Scientist: A site that mixes greasy side chains with exposed loop backbone poses a chemical problem: how does a binder cover the first without leaving the second short of hydrogen bonds? Here the target is a transcriptional regulator from Bacteroides, possibly just one domain of it, and the binder is a 68-residue minibinder.

The target sequence is MDAIILQENIEGLLSLVRMLLPGGGSAGCVYLDDLSALQRSIHEKINDLYSQRGETPEQDATLCLAILQGYNVSMYANPEDEERKQAVLTRSLSLLDVLPPSLLKQQLSAVCHGMQELCEIN

The starting binder is SERKKVEEEEAQIKRILEEIKKAKTSKELLKILKSTGVDAIALKIAVKKDKEISKPLKNLIIYLMANQ

Folding the sequences together gives this model.
């Protein structure tokens, strides 16, 4: 996927995820009757983006961050999604080794740390 | 007494579940979950067992409780 188009798709996933995050501001208000459809849309975007790779470490880290946050708010608990989540987590940890100090690095580190503290599989 | 404390917490959990069922938006839901005054594990179990809360909503509640 072209890097500009990939960036647009990453931003699209993040916009949906932010609707469900605590402190999402004015955009973080979702009618609960629409929750299932929103979570399904998030899961579909993750499926479209899962196999993509960023052109730079920074774009790849943003992609990984979006996918991990998307899994957190969609809560799909099937074996295939869990395998994909663990693969993205492993990839994210590798990216943290090469990313320069930045807000992006801090955000990715926080998501990875939170997921490692919780035994989501158990 | 210990029985009275357990009964009071169970009653409060039941009230929280009824508030959850009345919520229309994610903001209302988050407000209910932000400061409950009950044991988080007990509330999580009660949410999972409740037959009127949909699975998508159960999943969101559990996530929001873990990330406050």
């Amino acid at each position: 996927m072209d890097a500009i188009i990939l960036q647009e798709n990453i931003e699209g996933l993040l916009s949906l995820v932010r609707m469900l995050l605590p402190g999402g501001g004015s955009a973080g208000c979702v009618y609960l009757d629409d929750l299932s459809a929103l979570q399904r849309s998030i899961h579909e975007k993750i499926n479209d983006l899962y196999s993509q790779r960023g052109e730079t470490p920074e774009q790849d880290a943003t992609l990984c961050l979006a996918i991990l946050q998307g899994y957190n708010v969609s809560m799909y608990a099937n074996p295939e999604d869990e395998e994909r989540k663990q693969a993205v987590l492993t990839r994210s940890l590798s990216l943290l080794d090469v990313l320069p100090p930045s807000l992006l690095k801090q955000q990715l580190s926080a998501v990875c740390h939170g997921m490692q503290e919780l035994c989501e599989i158990n | 007494s210990e029985r009275k404390k357990v009964e009071e917490e169970e009653a409060q959990i039941k009230r929280i579940l009824e508030e959850i069922k009345k919520a229309k938006t994610s903001k209302e839901l988050l407000k209910i979950l932000k400061s409950t005054g009950v044991d988080a594990i007990a509330l999580k179990i009660a949410v999972k067992k409740d037959k009127e809360i949909s699975k998508p909503l159960k999943n969101l509640i559990i996530y929001l409780m873990a990330n406050q």

Colleague: All the structures and binding effects here come from prediction, with nothing measured in a laboratory. The binder starts with two contact regions. Its residues 24 to 30, a loop running into helix 2, lie along target residues 28 to 32 and reach target P22. Its helix 4 faces target P22, L32, L35, N72, V73 and M75.

Scientist: What would you expect from L57F, in the binder's helix 4?

Colleague: Weaker binding, likely. The leucine rests against target L32 and L35, whereas the variant cannot be placed reliably on the target. A rigid ring may fit this spot poorly. The starting design remains the running best.

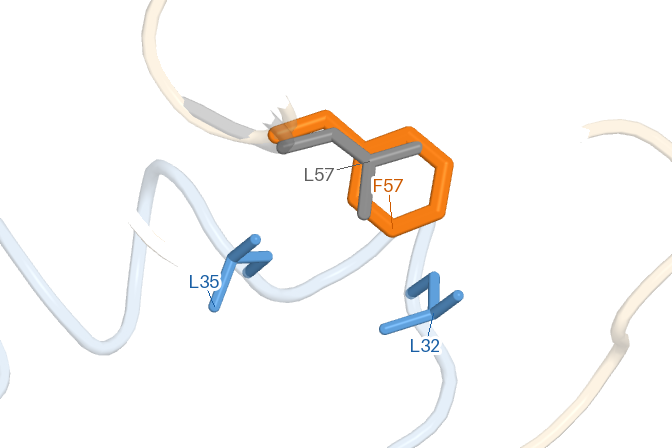
L57F is laid onto the earlier pose near target L32 and L35, with the old side chain gray, the new one orange and target residues blue. Each close-up shows one of several predicted models, with close polar atoms joined by dashes; the text follows the consensus of the predictions, so the two can differ.

Scientist: For T25Y, in the binder's loop, which way does predicted binding move?

Colleague: Neither way appreciably, so it is not kept. Threonine touches target C29 and Y31, and tyrosine only Y31, which binder K24 now also meets. That looks like an even trade.

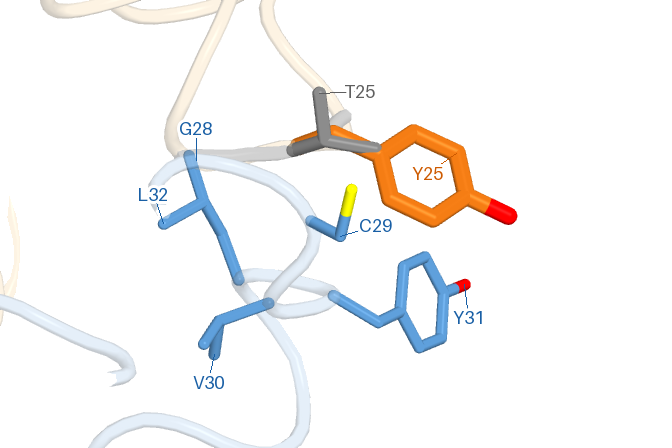
T25Y is shown with target residues G28 to L32.

Scientist: What is the expected outcome of K27R, in helix 2, relative to the running best?

Colleague: Likely comparable, and it is not adopted. Arginine keeps the lysine's contact with target C29 and adds a hydrogen bond to the backbone of target G25. That bond may be worth little where water competes for it.

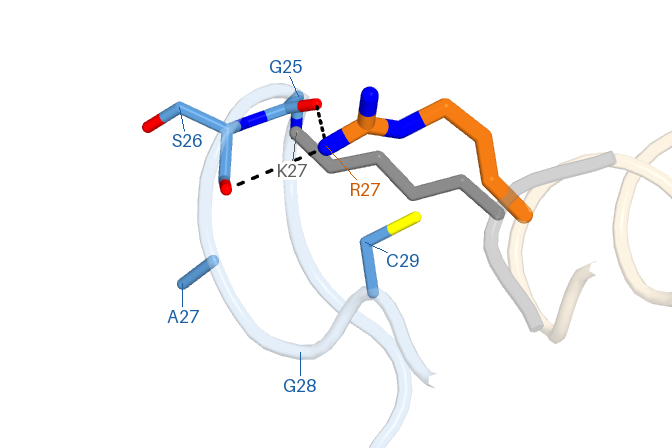
K27R is shown with target residues G25 to C29.

Scientist: Suppose I claim that L30E, also in helix 2, binds about as well as the running best. True or false?

Colleague: True, as predicted. The binder exchanges a nonpolar contact with target P22 for a hydrogen bond to the backbone of target G23. This position seems to accept either chemistry, and the leucine stays.

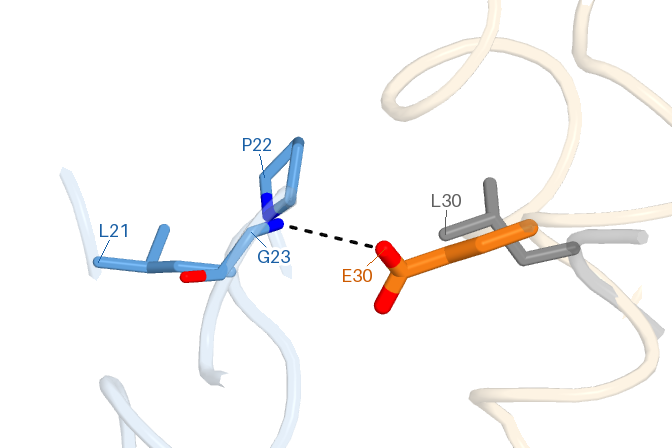
L30E is shown with target L21, P22 and G23.

Scientist: Would you class N59W, in helix 4, as enhancing, reducing or neutral for affinity?

Colleague: Enhancing, by prediction, and it becomes the running best. Asparagine touches only target M75. Tryptophan lies against target V73, S74, M75, L118 and I121 and hydrogen-bonds to the backbone of target N72 and S74. A broad ring with a polar NH plausibly suits this mix of greasy side chains and backbone, outweighing a hydrogen bond lost between binder S26 and target G28.

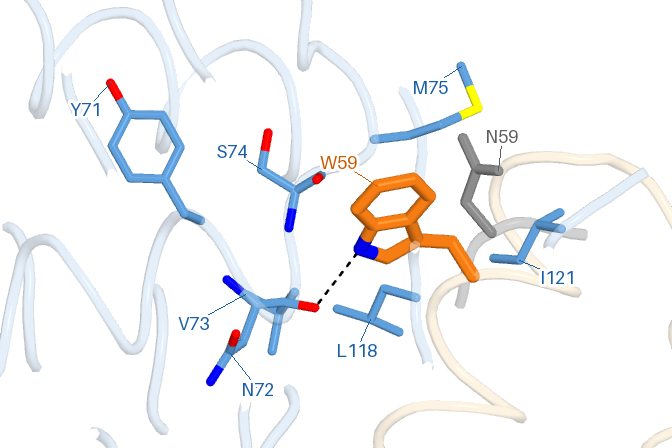
N59W is shown with target residues Y71 to M75, L118 and I121.

Scientist: What would you expect from T25Y now that the binder has W59?

Colleague: Stronger binding, probably, and it is carried forward. This time tyrosine keeps both of threonine's partners, target C29 and Y31. Binder L60 gains contact with target V73, while binder L29 loses target L32. The same mutation was neutral before, so its value appears to depend on the rest of the interface.

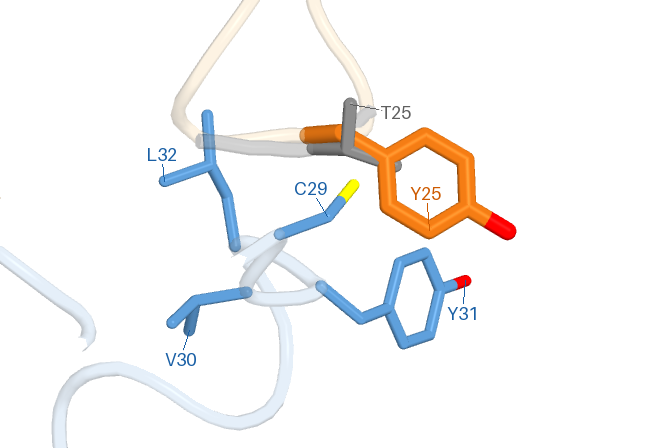
T25Y is shown with target C29, V30, Y31 and L32.

Scientist: Which direction does the prediction take for K48M, in helix 3?

Colleague: Sharply downward, so lysine stays. It only grazes target E120, and methionine has no lasting partner. Binder L29 regains target L32, but binder S26 loses its packing against target V30. Losing a positive charge near the glutamate may contribute, though these small changes hardly explain so large a drop.

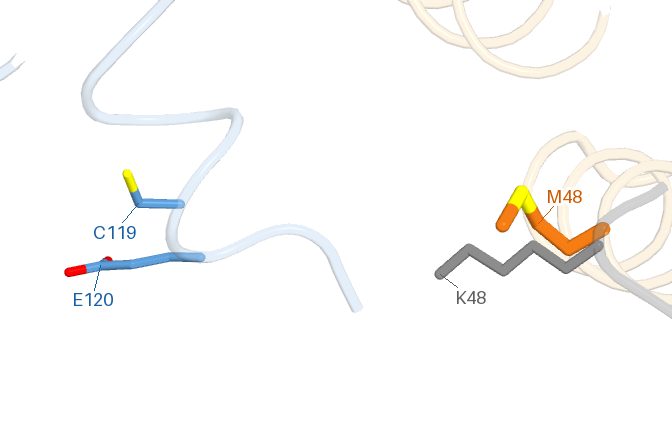
K48M is shown with target C119 and E120.

Scientist: How is Y63H, in helix 4, expected to compare with the running best?

Colleague: Likely impaired, and it is dropped. Tyrosine spans target L21, N72, V73 and Q116, while histidine reaches only N72. The smaller, more polar ring presumably covers the target's leucine and valine less well.

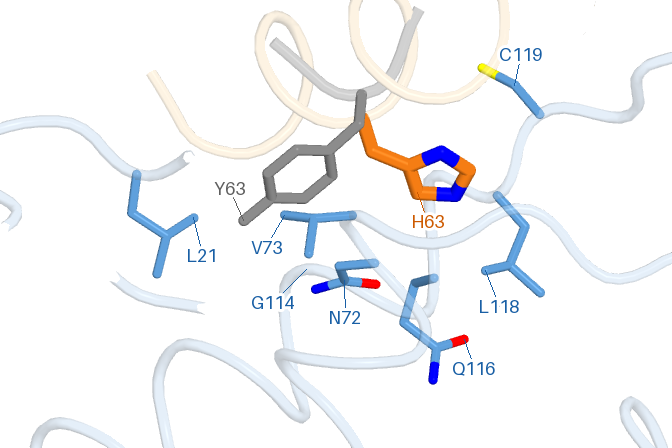
Y63H is shown with nearby target residues including L21, N72, V73 and Q116.

Scientist: True or false: K48S and the running best bind about equally?

Colleague: False; the variant is predicted to bind worse and is set aside. Serine loses the lysine's faint contact with target E120, and binder P56 no longer meets target M75. In this design, neither a greasy nor a small polar residue replaces the lysine successfully.

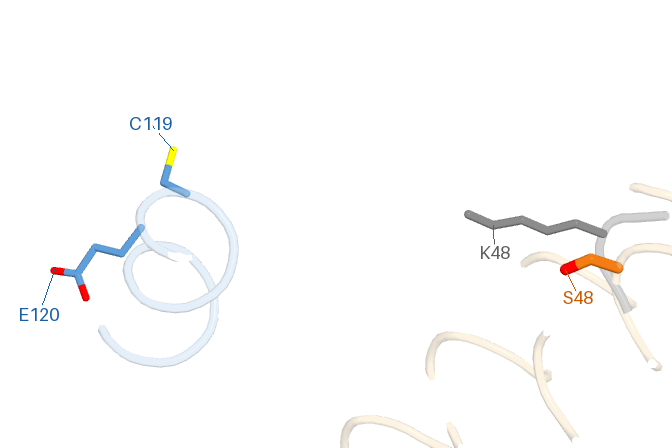
K48S is shown with target C119 and E120.

Scientist: How would you classify A23G/K27E/I62M/L64I, spread over the loop and helices 2 and 4?

Colleague: Strongly affinity-reducing in the prediction, so none is kept. Beforehand, binder K27 and L64 touch target C29 and P22, while binder A23 and I62 skim target L32 and Q116. The variant has no dependable bound arrangement. Added flexibility, reversed charge or altered shape could be responsible, but the four mutations cannot be separated.

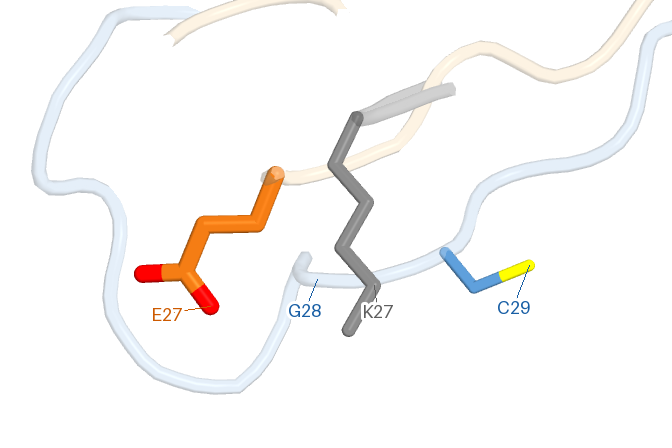
K27E is shown with target G28 and C29.

Scientist: What would you expect from L60W, in helix 4?

Colleague: Probably stronger binding, making it the running best. Leucine contacts target L20, L35 and V73. Tryptophan sits against target L20, L32 and L35 and hydrogen-bonds to the backbone of target L20, so it seems to cover a leucine cluster while satisfying a polar group there.

Elsewhere, binder K44 forms a salt bridge with target E120, binder K48 settles against that same glutamate, and binder W59 reaches target E117. Binder L30 lets go of target P22.

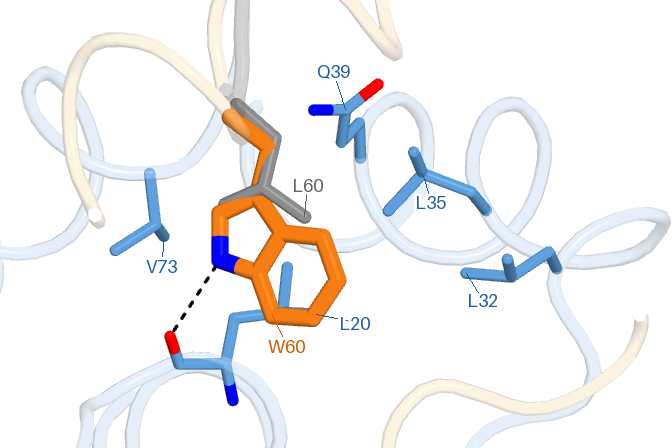
L60W is shown with target L20, L32, L35, Q39 and V73.

Scientist: Which way does predicted binding go with A23V/P56Y/W60L/N67Y, in the loop and helix 4?

Colleague: Steeply down, and the set is discarded. In the running best, binder P56 touches target M75 and bonds through its backbone to target Q39, W60 covers the leucine cluster, and binder A23 and N67 brush target L32 and P22. The variant yields no trustworthy complex. Earlier designs dock with leucine at 60, so that reversal alone seems an incomplete explanation.

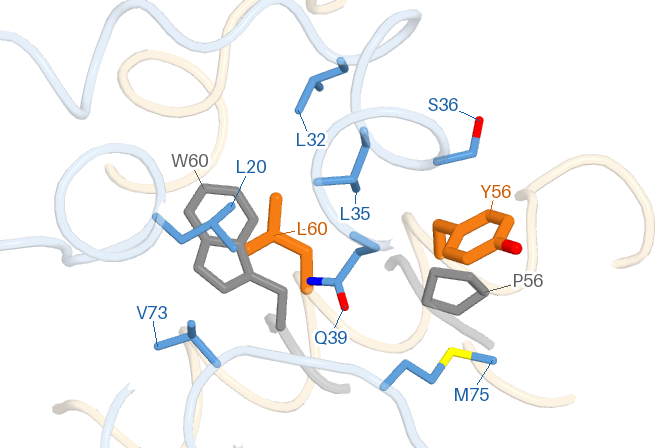
P56Y and W60L are shown with target residues including L20, L35, Q39 and M75.

Scientist: What is the expected result of K24L, in the binder's loop?

Colleague: Likely much impaired, so lysine is retained. It lies against target Y31 and shares a backbone hydrogen bond with target L32, whereas leucine holds no consistent contact. Binder S26 loses its packing against target V30, and binder K44 and K48 lose target E120. Leucine could make the same backbone bond, so the loss suggests a wider shift in how the binder sits.

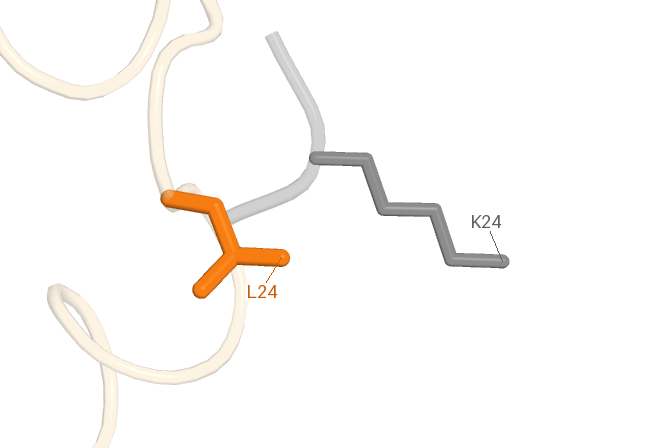
K24L is shown with the old binder laid onto the new pose, and no target residue is close enough to be drawn.

Scientist: Is it true that W60D binds about as well as the running best?

Colleague: False; its predicted binding is far worse, and tryptophan stays. The ring contacts target L20, L32 and L35 and bonds to that L20's backbone, but with aspartate no credible docking emerges. A short, charged side chain would cover little of these leucines and be costly to bury among them.

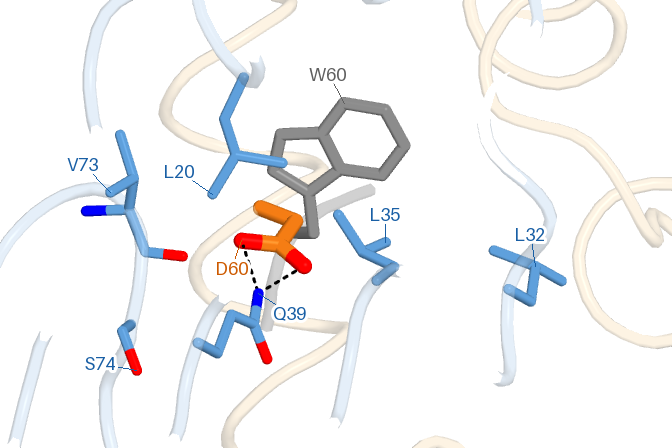
W60D is shown with target residues including L20, L32 and L35.

Scientist: Is L29I/P56S/Y63F/A66Q, in helices 2 and 4, enhancing, reducing or neutral?

Colleague: Predicted to enhance affinity, and all four enter the running best. Binder I29 rests on target L32, which the leucine only skimmed. Binder S56 gives up proline's contact with target M75 for target L35 and S36, keeping the backbone bond to target Q39 and adding another hydrogen bond to it.

Binder F63 retains target L21, P22, N72 and V73 but loses a backbone bond to target Q116. Binder Q66 reaches target E117, where alanine had no regular partner. Binder W59 gains a bond to the backbone of target S74, while the binder's lysines lose target E120 and K55 loses target I121. No single mutation can take the credit.

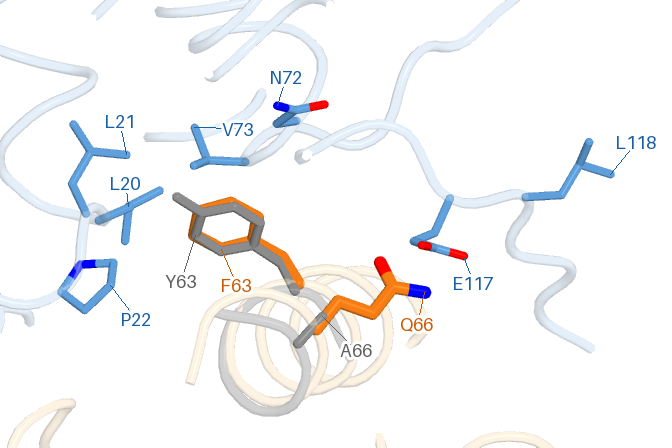
Y63F and A66Q are shown with target residues including L21, P22, N72, V73 and E117.

Scientist: What would you expect from Q66H, in helix 4?

Colleague: Roughly unchanged binding in the prediction, so glutamine stays. The position swaps target E117 for target L118, and binder W59 loses target I121. Neither partner appears decisive for position 66.

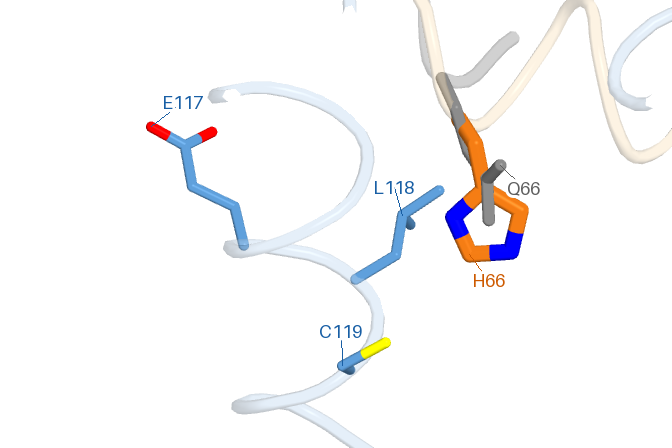
Q66H is shown with target E117, L118 and C119.

Scientist: Does predicted binding move up or down with K48L?

Colleague: It holds about level, and the mutation is not taken. Lysine now only brushes target C119, E120 and N122, and leucine has no stable contact. Binder Q66 gains target L118 as W59 loses target I121. Given the methionine and serine results, the charge at 48 is evidently not always needed, and the contacts do not explain the difference.

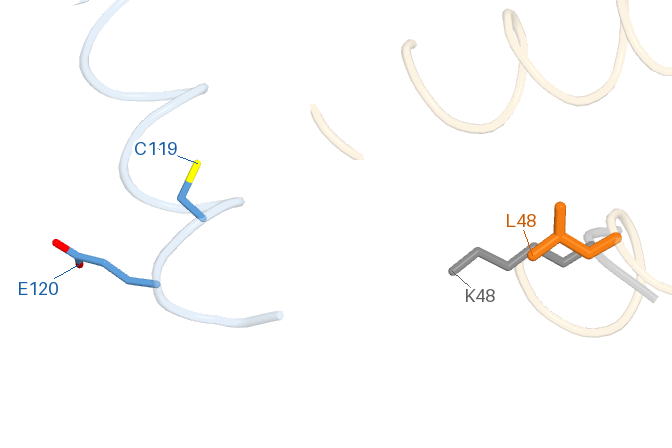
K48L is shown with target C119 and E120.

Scientist: How should L57M fare against the running best?

Colleague: Likely comparable, so leucine remains. Methionine adds target L32 to the existing contact with target L35. Binder K48 regains target E120, and binder W59 adds hydrogen bonds involving target Y71 and Q116, all without a clear benefit. A flexible chain may fit where phenylalanine did not, although that variant had a different background.

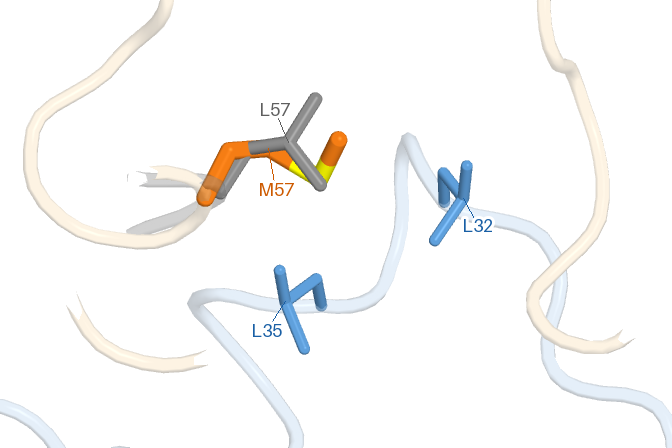
L57M is shown with target L32 and L35.

Scientist: True or false: N67L, in helix 4, binds about as well as the running best?

Colleague: True, by prediction, and it is not kept. Asparagine has no persistent contact, while leucine reaches target P22. But binder F63 loses that proline and W59 loses target I121, so the changes may cancel.

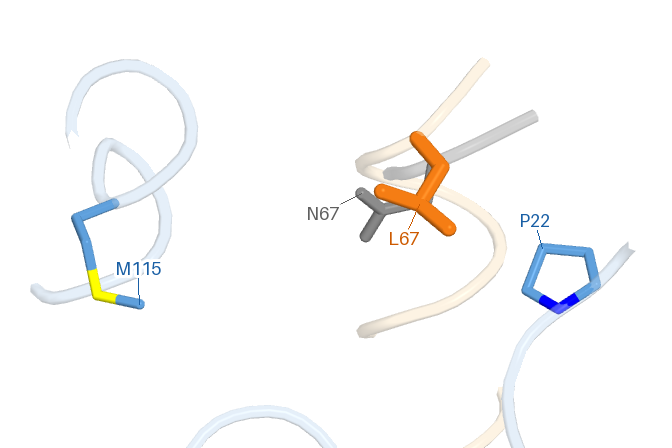
N67L is shown with target P22 and M115.

Scientist: Which design is best overall?

Colleague: The one carrying T25Y/L29I/P56S/N59W/L60W/Y63F/A66Q. It is predicted to bind far better than the start, with a confidently modelled interface.

Its sequence is SERKKVEEEEAQIKRILEEIKKAKYSKEILKILKSTGVDAIALKIAVKKDKEISKSLKWWIIFLMQNQ

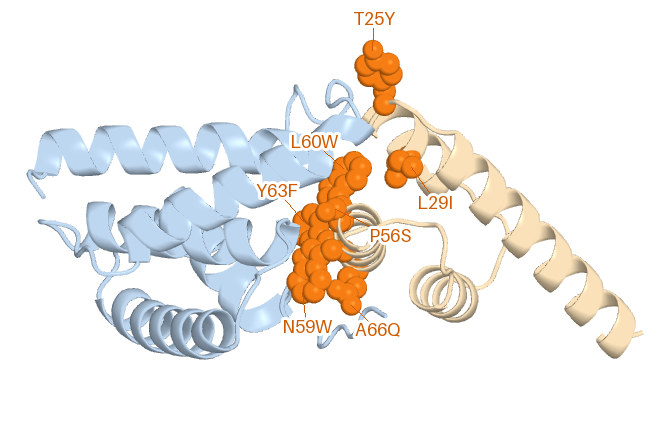
The whole final complex shows the target in pale blue, the binder in pale orange and the side chains that differ from the start as orange spheres.

Scientist: So what does this target want from a binder?

Colleague: The predictions favor an aromatic face on helix 4, with rings that pack and also hydrogen-bond to target backbone. That means tryptophan at binder 59, beside target S74, M75 and I121, and at 60, against target L20 and L35. Binder 63 suits phenylalanine or tyrosine over target L21, P22 and V73, and 57 suits leucine or methionine.

They also favor keeping the binder's second contact region, with K24 and S26 bonded to the backbone of target residues 28 to 32 and Y25 against target Y31. Binder I29, S56 and Q66 are supported only as a group with F63, while positions 27, 30, 66 and 67 tolerate the single substitutions tried.

The predictions disfavor aspartate at binder 60, histidine at 63, phenylalanine at 57 and leucine at 24, and they call for caution in replacing K48. An extra contact alone is no reason to expect better binding, since several variants gain one and stay level.